The binder covers a largely helical patch on a DsrE family protein from Ferroplasma. Methionines and leucines form its oily middle, beside hydrophobic strand residues, and charged side chains lie around the rim.

Target: MAEKMLIIIISGEKDKTKAMMGLTLAGHLNADTKVIFFGESEKLAASEDPEIGTLIKNLQDKNIIPIACSGYAEKNNIDAKLKEMKMEVRPISAVITDYVSKGYIPITF

Starting minibinder, 65 residues: NNENSPKDNKPGKFLLSKIANAASKGDRKTFEKYAKKGRKFFKRLGQSEAFEQFLRELRRFFFGE

The two are predicted to dock like this:
């Protein structure tokens, strides 16, 4: 069975290179890969940073649609922006629980 | 000058892309060459732990380590 990976990006603007590492990894693994933005990384995703934006688009070109935490996004008024960027915005604890129960191995950046 | 110039952001992105592409092609020599450069670069940013995790996953997936 192909390996199942859950890449959880928590690093925001002050740790941008960590977020870039996770996003680059997710786009190159030969695996069934899921990507989550959780916390400060959601502001980074919504910031229109050209490097982060390119990495998100590369994931989407491979049919990897990132999922953002609805709680953080709504609190910070970026949920509409993240949806405009073609990301899903969902209750993240349920998303993580579901993927882990299905055998996805979580890794955090 | 500002906090970043457009050229300052490219070395990090270039290194990550070069390393990941080399691993996915099975090019161990190129992978190790740029991993060494990446260690120096990301150490200056205080990001060594995250970079080693990045390398470890690529080695596991593409080189069986």
């Amino acid at each position: 069975m192909a390996e199942k990976m859950l890449i959880i990006i928590i690093s925001g603007e002050k740790d941008k290179t960590k977020a870039m590492m996770g996003l680059t990894l997710a786009g190159h693994l030969n695996a069934d890969t899921k990507v989550i933005f959780f916390g400060e990384s959601e502001k980074l995703a919504a910031s229109e940073d050209p490097e982060i934006g390119t990495l998100i688009k590369n994931l989407q070109d491979k049919n990897i649609i990132p999922i953002a935490c609805s709680g953080y996004a709504e609190k910070n008024n970026i949920d509409a922006k993240l949806k405009e960027m073609k990301m899903e915005v969902r209750p993240i604890s349920a998303v993580i629980t579901d993927y882990v129960s299905k055998g996805y191995i979580p890794i955090t950046f | 000058n500002n906090e970043n110039s457009p050229k300052d952001n490219k070395p990090g992105k270039f290194l990550l892309s070069k390393i990941a592409n080399a691993a996915s092609k099975g090019d161990r020599k190129t992978f190790e060459k740029y991993a060494k450069k990446g260690r120096k670069f990301f150490k200056r940013l205080g990001q060594s732990e995250a970079f080693e995790q990045f390398l470890r996953e690529l080695r596991r997936f593409f080189f069986g380590e």

All structures and changes in binding here are predictions, not measurements. Each step makes substitutions in the working design, the best variant so far.

What does L58F do in the binder's third helix, where leucine rests against the target's L25?

Result: The variant is expected to be a much weaker binder. It adopts a different pose, with F58 against the target's T17, M20 and M21, suggesting that the ring does not fit the original arrangement.

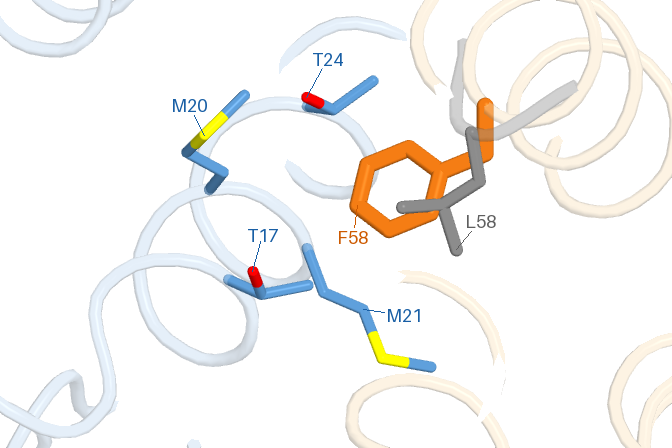
L58F near target T17, M20, M21 and T24, with the old binder laid onto the new pose (old side chain gray, new orange, target residues blue). Here and below, any dashes link polar atoms that lie close in one sampled model; the description keeps to bonds found in a majority of the models.

How do N9R and A20T fare in the first helix? N9 grazes the target's K16 and E51, and A20 sits against its H28.

Result: The pair is predicted to destabilize the complex severely. No reliable pose emerges, so contacts cannot explain the loss.

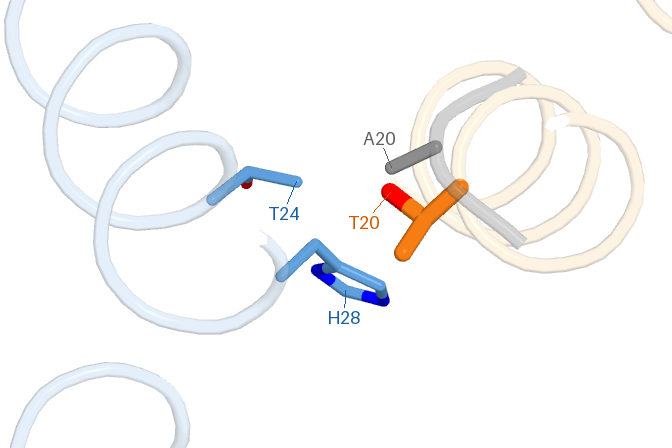
A20T near target T24 and H28, with the variant laid onto the earlier design's pose.

What about Q47W, replacing a third-helix glutamine that leans on the target's K18?

Result: A weaker binder is expected. The tryptophan touches target T17 and K18, and binder N9 gains a hydrogen bond to T17. A bulky ring may suit this polar rim poorly despite the added contact.

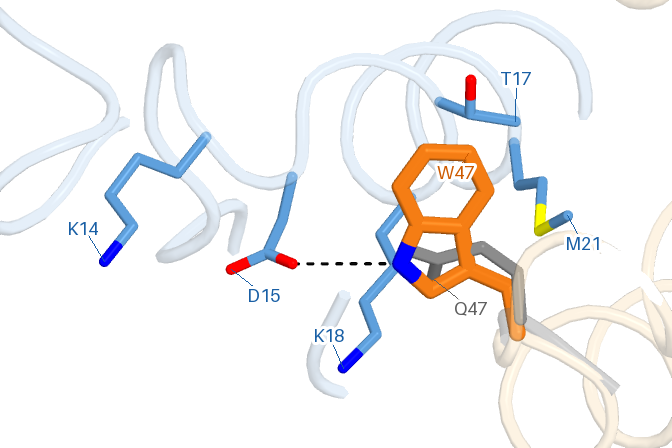
Q47W among target K14, D15, T17, K18 and M21.

What happens with A50E and E57V in the third helix? A50 touches the target's K18, while E57 lies against its L25 and I107.

Result: This step is predicted to stabilize the complex, and both substitutions enter the working design. E50 forms a salt bridge with target K18, and V57 contacts target L25 and L29. Pairing a charge at the rim and removing one from an oily surface could each help, but their shares are unknown.

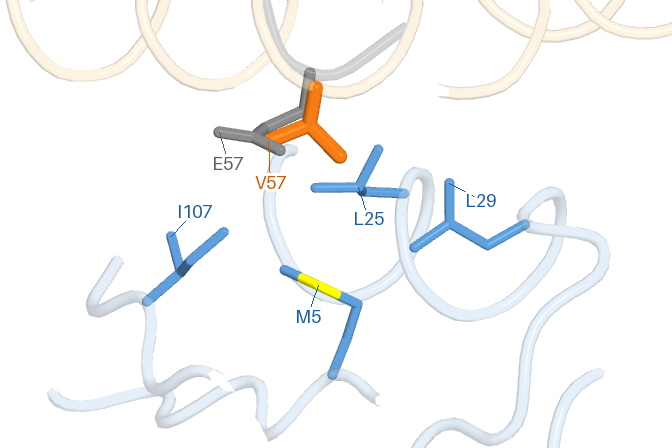
E57V beside target M5, L25, L29 and I107.

Does F41L matter, at a second-helix position with no lasting target contact?

Result: The variant is expected to be a weaker binder. Leucine makes no lasting contact either, so the interface offers no explanation. Perhaps phenylalanine supports the binder's own fold.

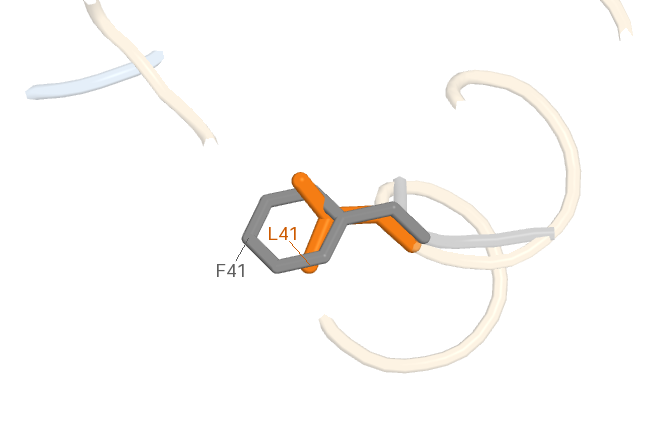
F41L, with no target residue near enough to draw.

What comes of N21Q and Q47N, which lengthen one amide side chain and shorten another? N21 hydrogen-bonds to the target's H28. In the working design, Q47 hydrogen-bonds to target T17 and touches K18 and M21.

Result: The combination is predicted to destabilize the complex greatly. Both new residues only brush those partners, and both hydrogen bonds disappear, probably because such bonds need the right reach as well as the right chemistry.

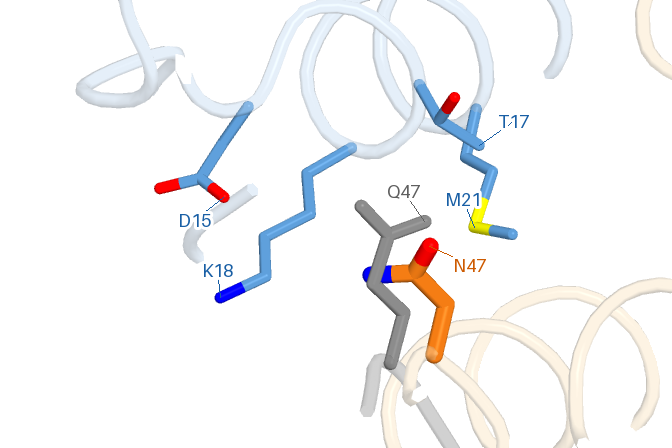
Q47N near target D15, T17, K18 and M21.

How does the second helix take F42M and L45Y? F42 lies on the target's T17 and M21, and L45 skims T17.

Result: A much weaker binder is expected. M42 keeps the same partners, Y45 makes no lasting contact, and binder Q47 loses its hydrogen bond to T17. Either substitution may disturb the local fit.

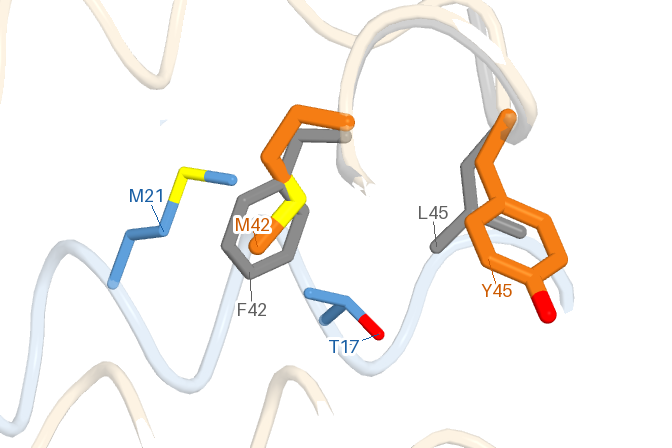
F42M and L45Y beside target T17 and M21.

What if Q47Y puts tyrosine in place of the glutamine that bonds to target T17 and touches K18 and M21?

Result: This is predicted to destabilize the complex sharply. Tyrosine hydrogen-bonds to target D15 instead and rests on T17 and K18. Alongside the tryptophan and asparagine variants, this suggests that glutamine's slim shape and reach suit the site.

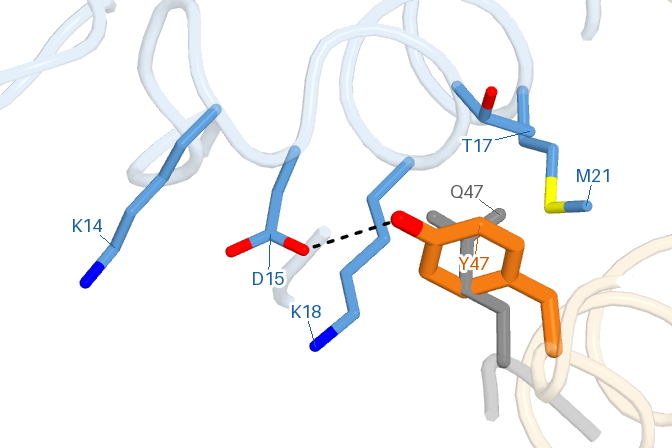
Q47Y among target K14, D15, T17, K18 and M21.

What does R60W do to the third helix, where arginine forms a salt bridge with the target's E3?

Result: The variant is expected to be a far weaker binder. Tryptophan settles against target M5 and I105 and the salt bridge goes. Among other shifts, binder N21 loses its bond to target H28. The new contacts apparently cannot repay the lost polar ones.

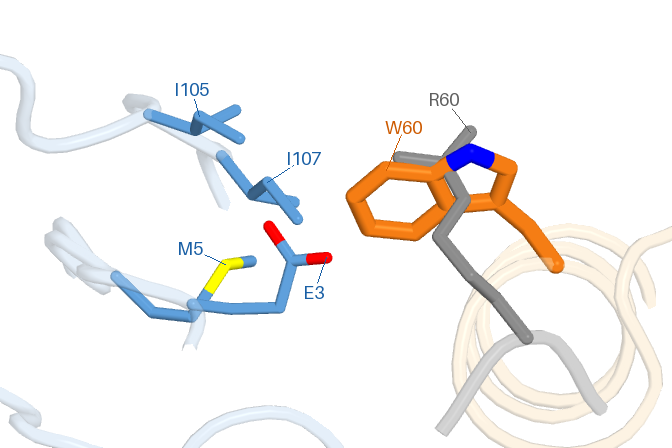
R60W near target E3, M5, I105 and I107.

How about K13H with Q53F? K13, in the first helix, lies against target M20 and E51, while Q53, in the third, touches target I107.

Result: Together they are predicted to destabilize the complex greatly. H13 retains only M20, and F53 contacts I107 and F109. Binder E50 loses its salt bridge and N21 its hydrogen bond, which may explain the decline.

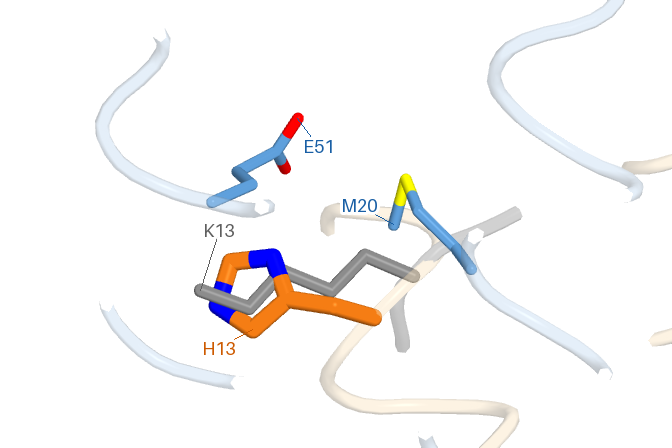
K13H beside target M20 and E51.

What follows from shortening two side chains with E50D and L58V? E50 pairs with the target's K18, and L58 rests on its L25.

Result: A far weaker binder is expected. D50 keeps the salt bridge but sits near the target's negative D15, V58 hardly reaches L25, and binder N21 and Q47 lose their hydrogen bonds. Charge repulsion and looser packing are both plausible causes.

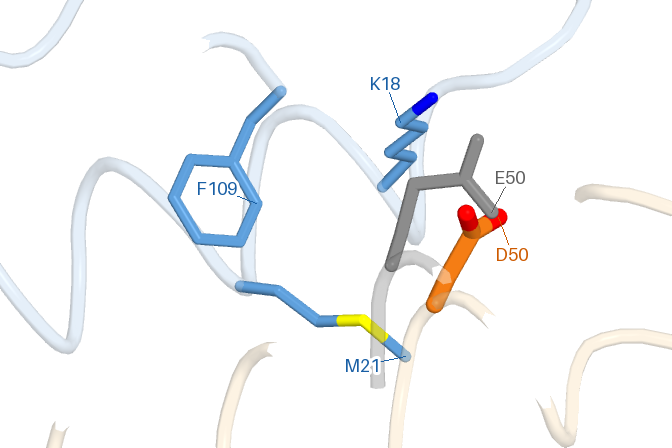
E50D near target K18, M21 and F109.

What does K13A do alone, trimming the lysine that meets target M20 and E51?

Result: Predicted binding is about unchanged, and the working design keeps lysine. Alanine only grazes those partners, so their contacts seem to add little. The earlier K13H and Q53F loss thus probably involves more than removing lysine.

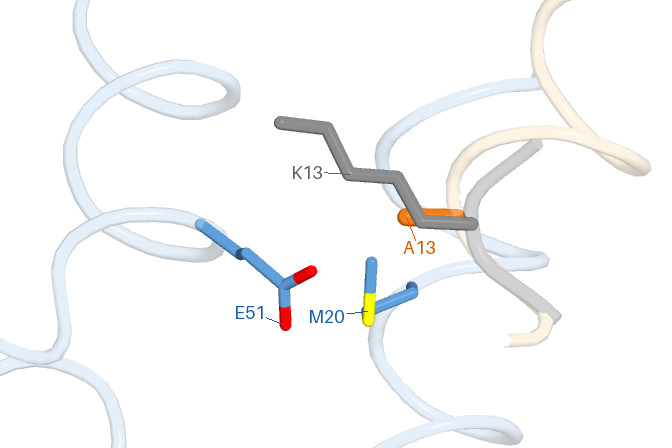
K13A beside target M20 and E51.

And what does the same trim do in L58A, at the contact with the target's L25?

Result: It is predicted to destabilize the complex severely, leaving no dependable pose. With the phenylalanine and valine variants also faring badly, this position appears to need leucine's size and shape.

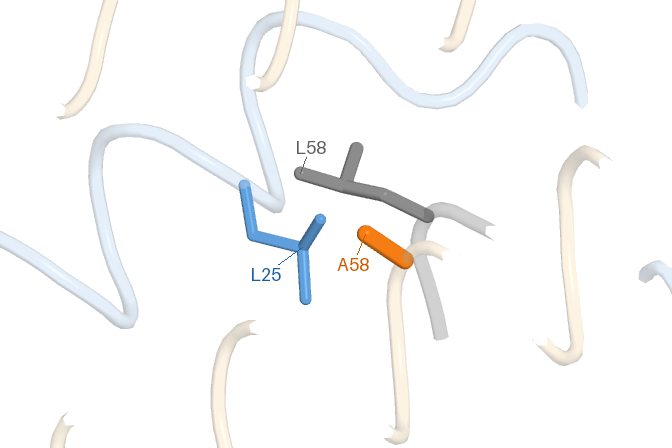
L58A beside target L25.

How does F62L fare near the end of the third helix, where the ring lies on target H28 and L29?

Result: The variant is expected to bind about equally well, and F62 stays. Leucine makes only glancing contact with target H28 and N30, so close packing here seems dispensable.

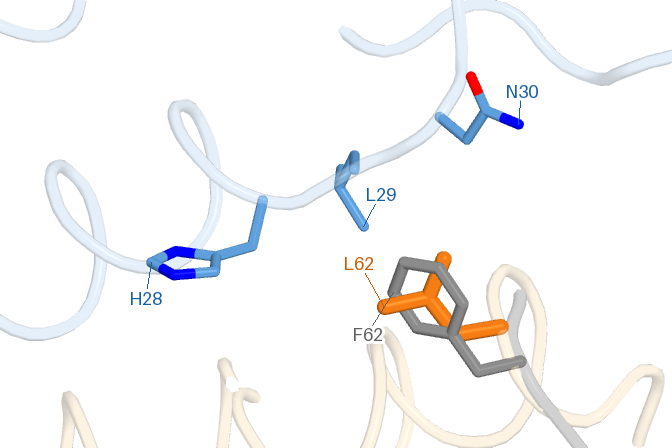
F62L near target H28, L29 and N30.

What happens when A20V and V57I add bulk? A20 touches the target's H28, and V57 its L25 and L29.

Result: A much weaker binder is expected. V20 additionally reaches target T24 and I57 reaches target I107, but binder N21 loses its bond to H28. Both variants with a branched residue at position 20 fare badly, hinting at crowding, though neither isolates that substitution.

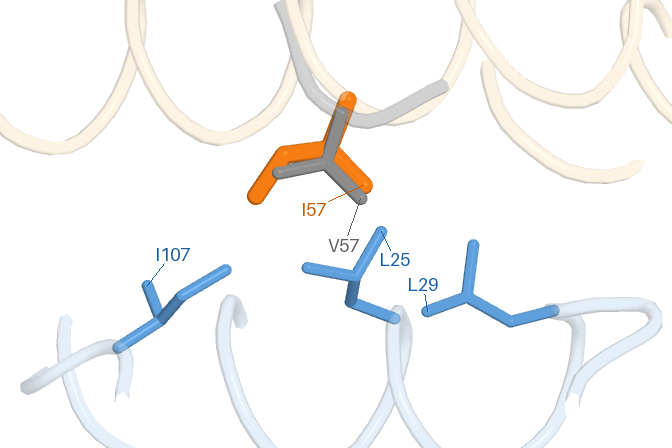
V57I beside target L25, L29 and I107.

What about P6A with F54Y? P6, in the first helix, has no lasting target contact, while F54, in the third, sits on target M21, T24 and L25.

Result: The pair is predicted to stabilize the complex and joins the working design. Y54 keeps the same partners and A6 gains none, so contacts do not explain the gain. Alanine may favor the helix, or tyrosine may fit better.

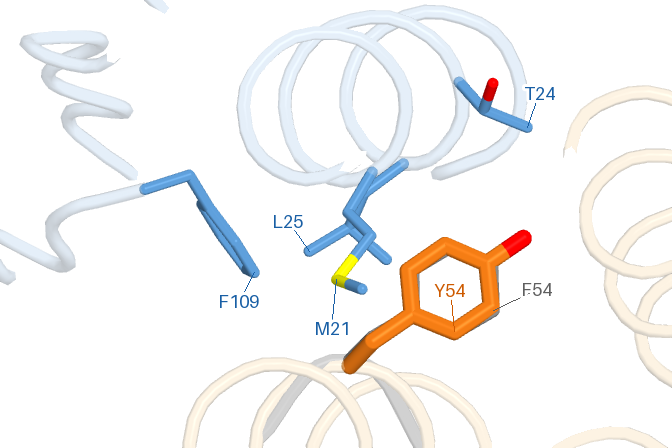
F54Y among target M21, T24, L25 and F109.

What does P11E do at another first-helix proline without a steady target partner?

Result: The variant is expected to be a stronger binder, and the substitution is kept. Glutamate has no steady partner on the target either. Proline cannot donate a backbone hydrogen bond, so replacing it may steady the helix.

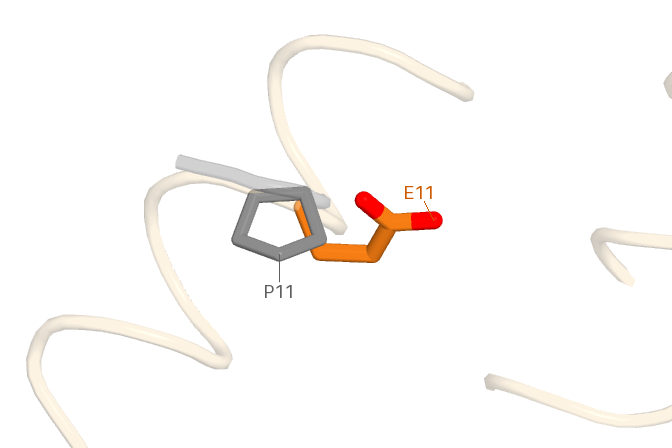
P11E, with no target residue near enough to draw.

The best design of the series carries P6A, P11E, A50E, F54Y and E57V. It has a confidently modelled interface and is expected to be a far stronger binder than the start.

Final design: NNENSAKDNKEGKFLLSKIANAASKGDRKTFEKYAKKGRKFFKRLGQSEEFEQYLRVLRRFFFGE

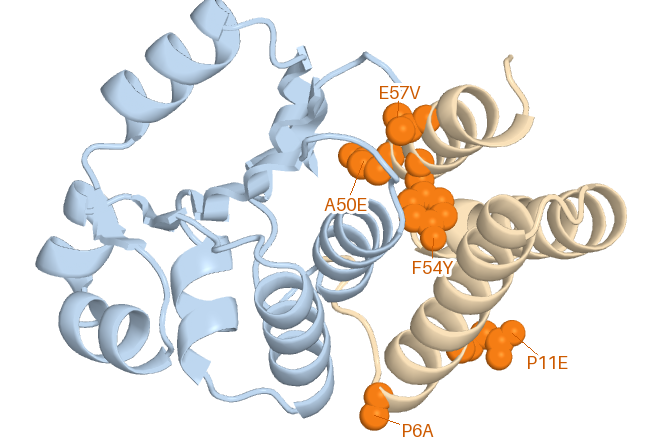
The final complex, with the target pale blue, the binder pale orange and side chains that differ from the start as orange spheres.

For this target, the predictions favor a closely fitted hydrophobic center: binder L16, F42, F51, Y54, V57 and L58 over the target's stretch from M20 to L29, with F61 reaching its M5. Leucine is preferred at binder position 58, and alanine is the safer choice at 20.

Around that center, they favor polar side chains of matching reach: binder N21 and Q47 hydrogen-bonding to target H28 and T17, and binder E50 and R60 pairing with target K18 and E3. Away from the interface, they favor keeping binder F41 and replacing the proline at 11. Binder position 13 tolerates alanine, and 62 tolerates leucine. The things to avoid are aromatic rings at binder positions 47, 58 and 60, and extra packing that comes at the expense of those polar links.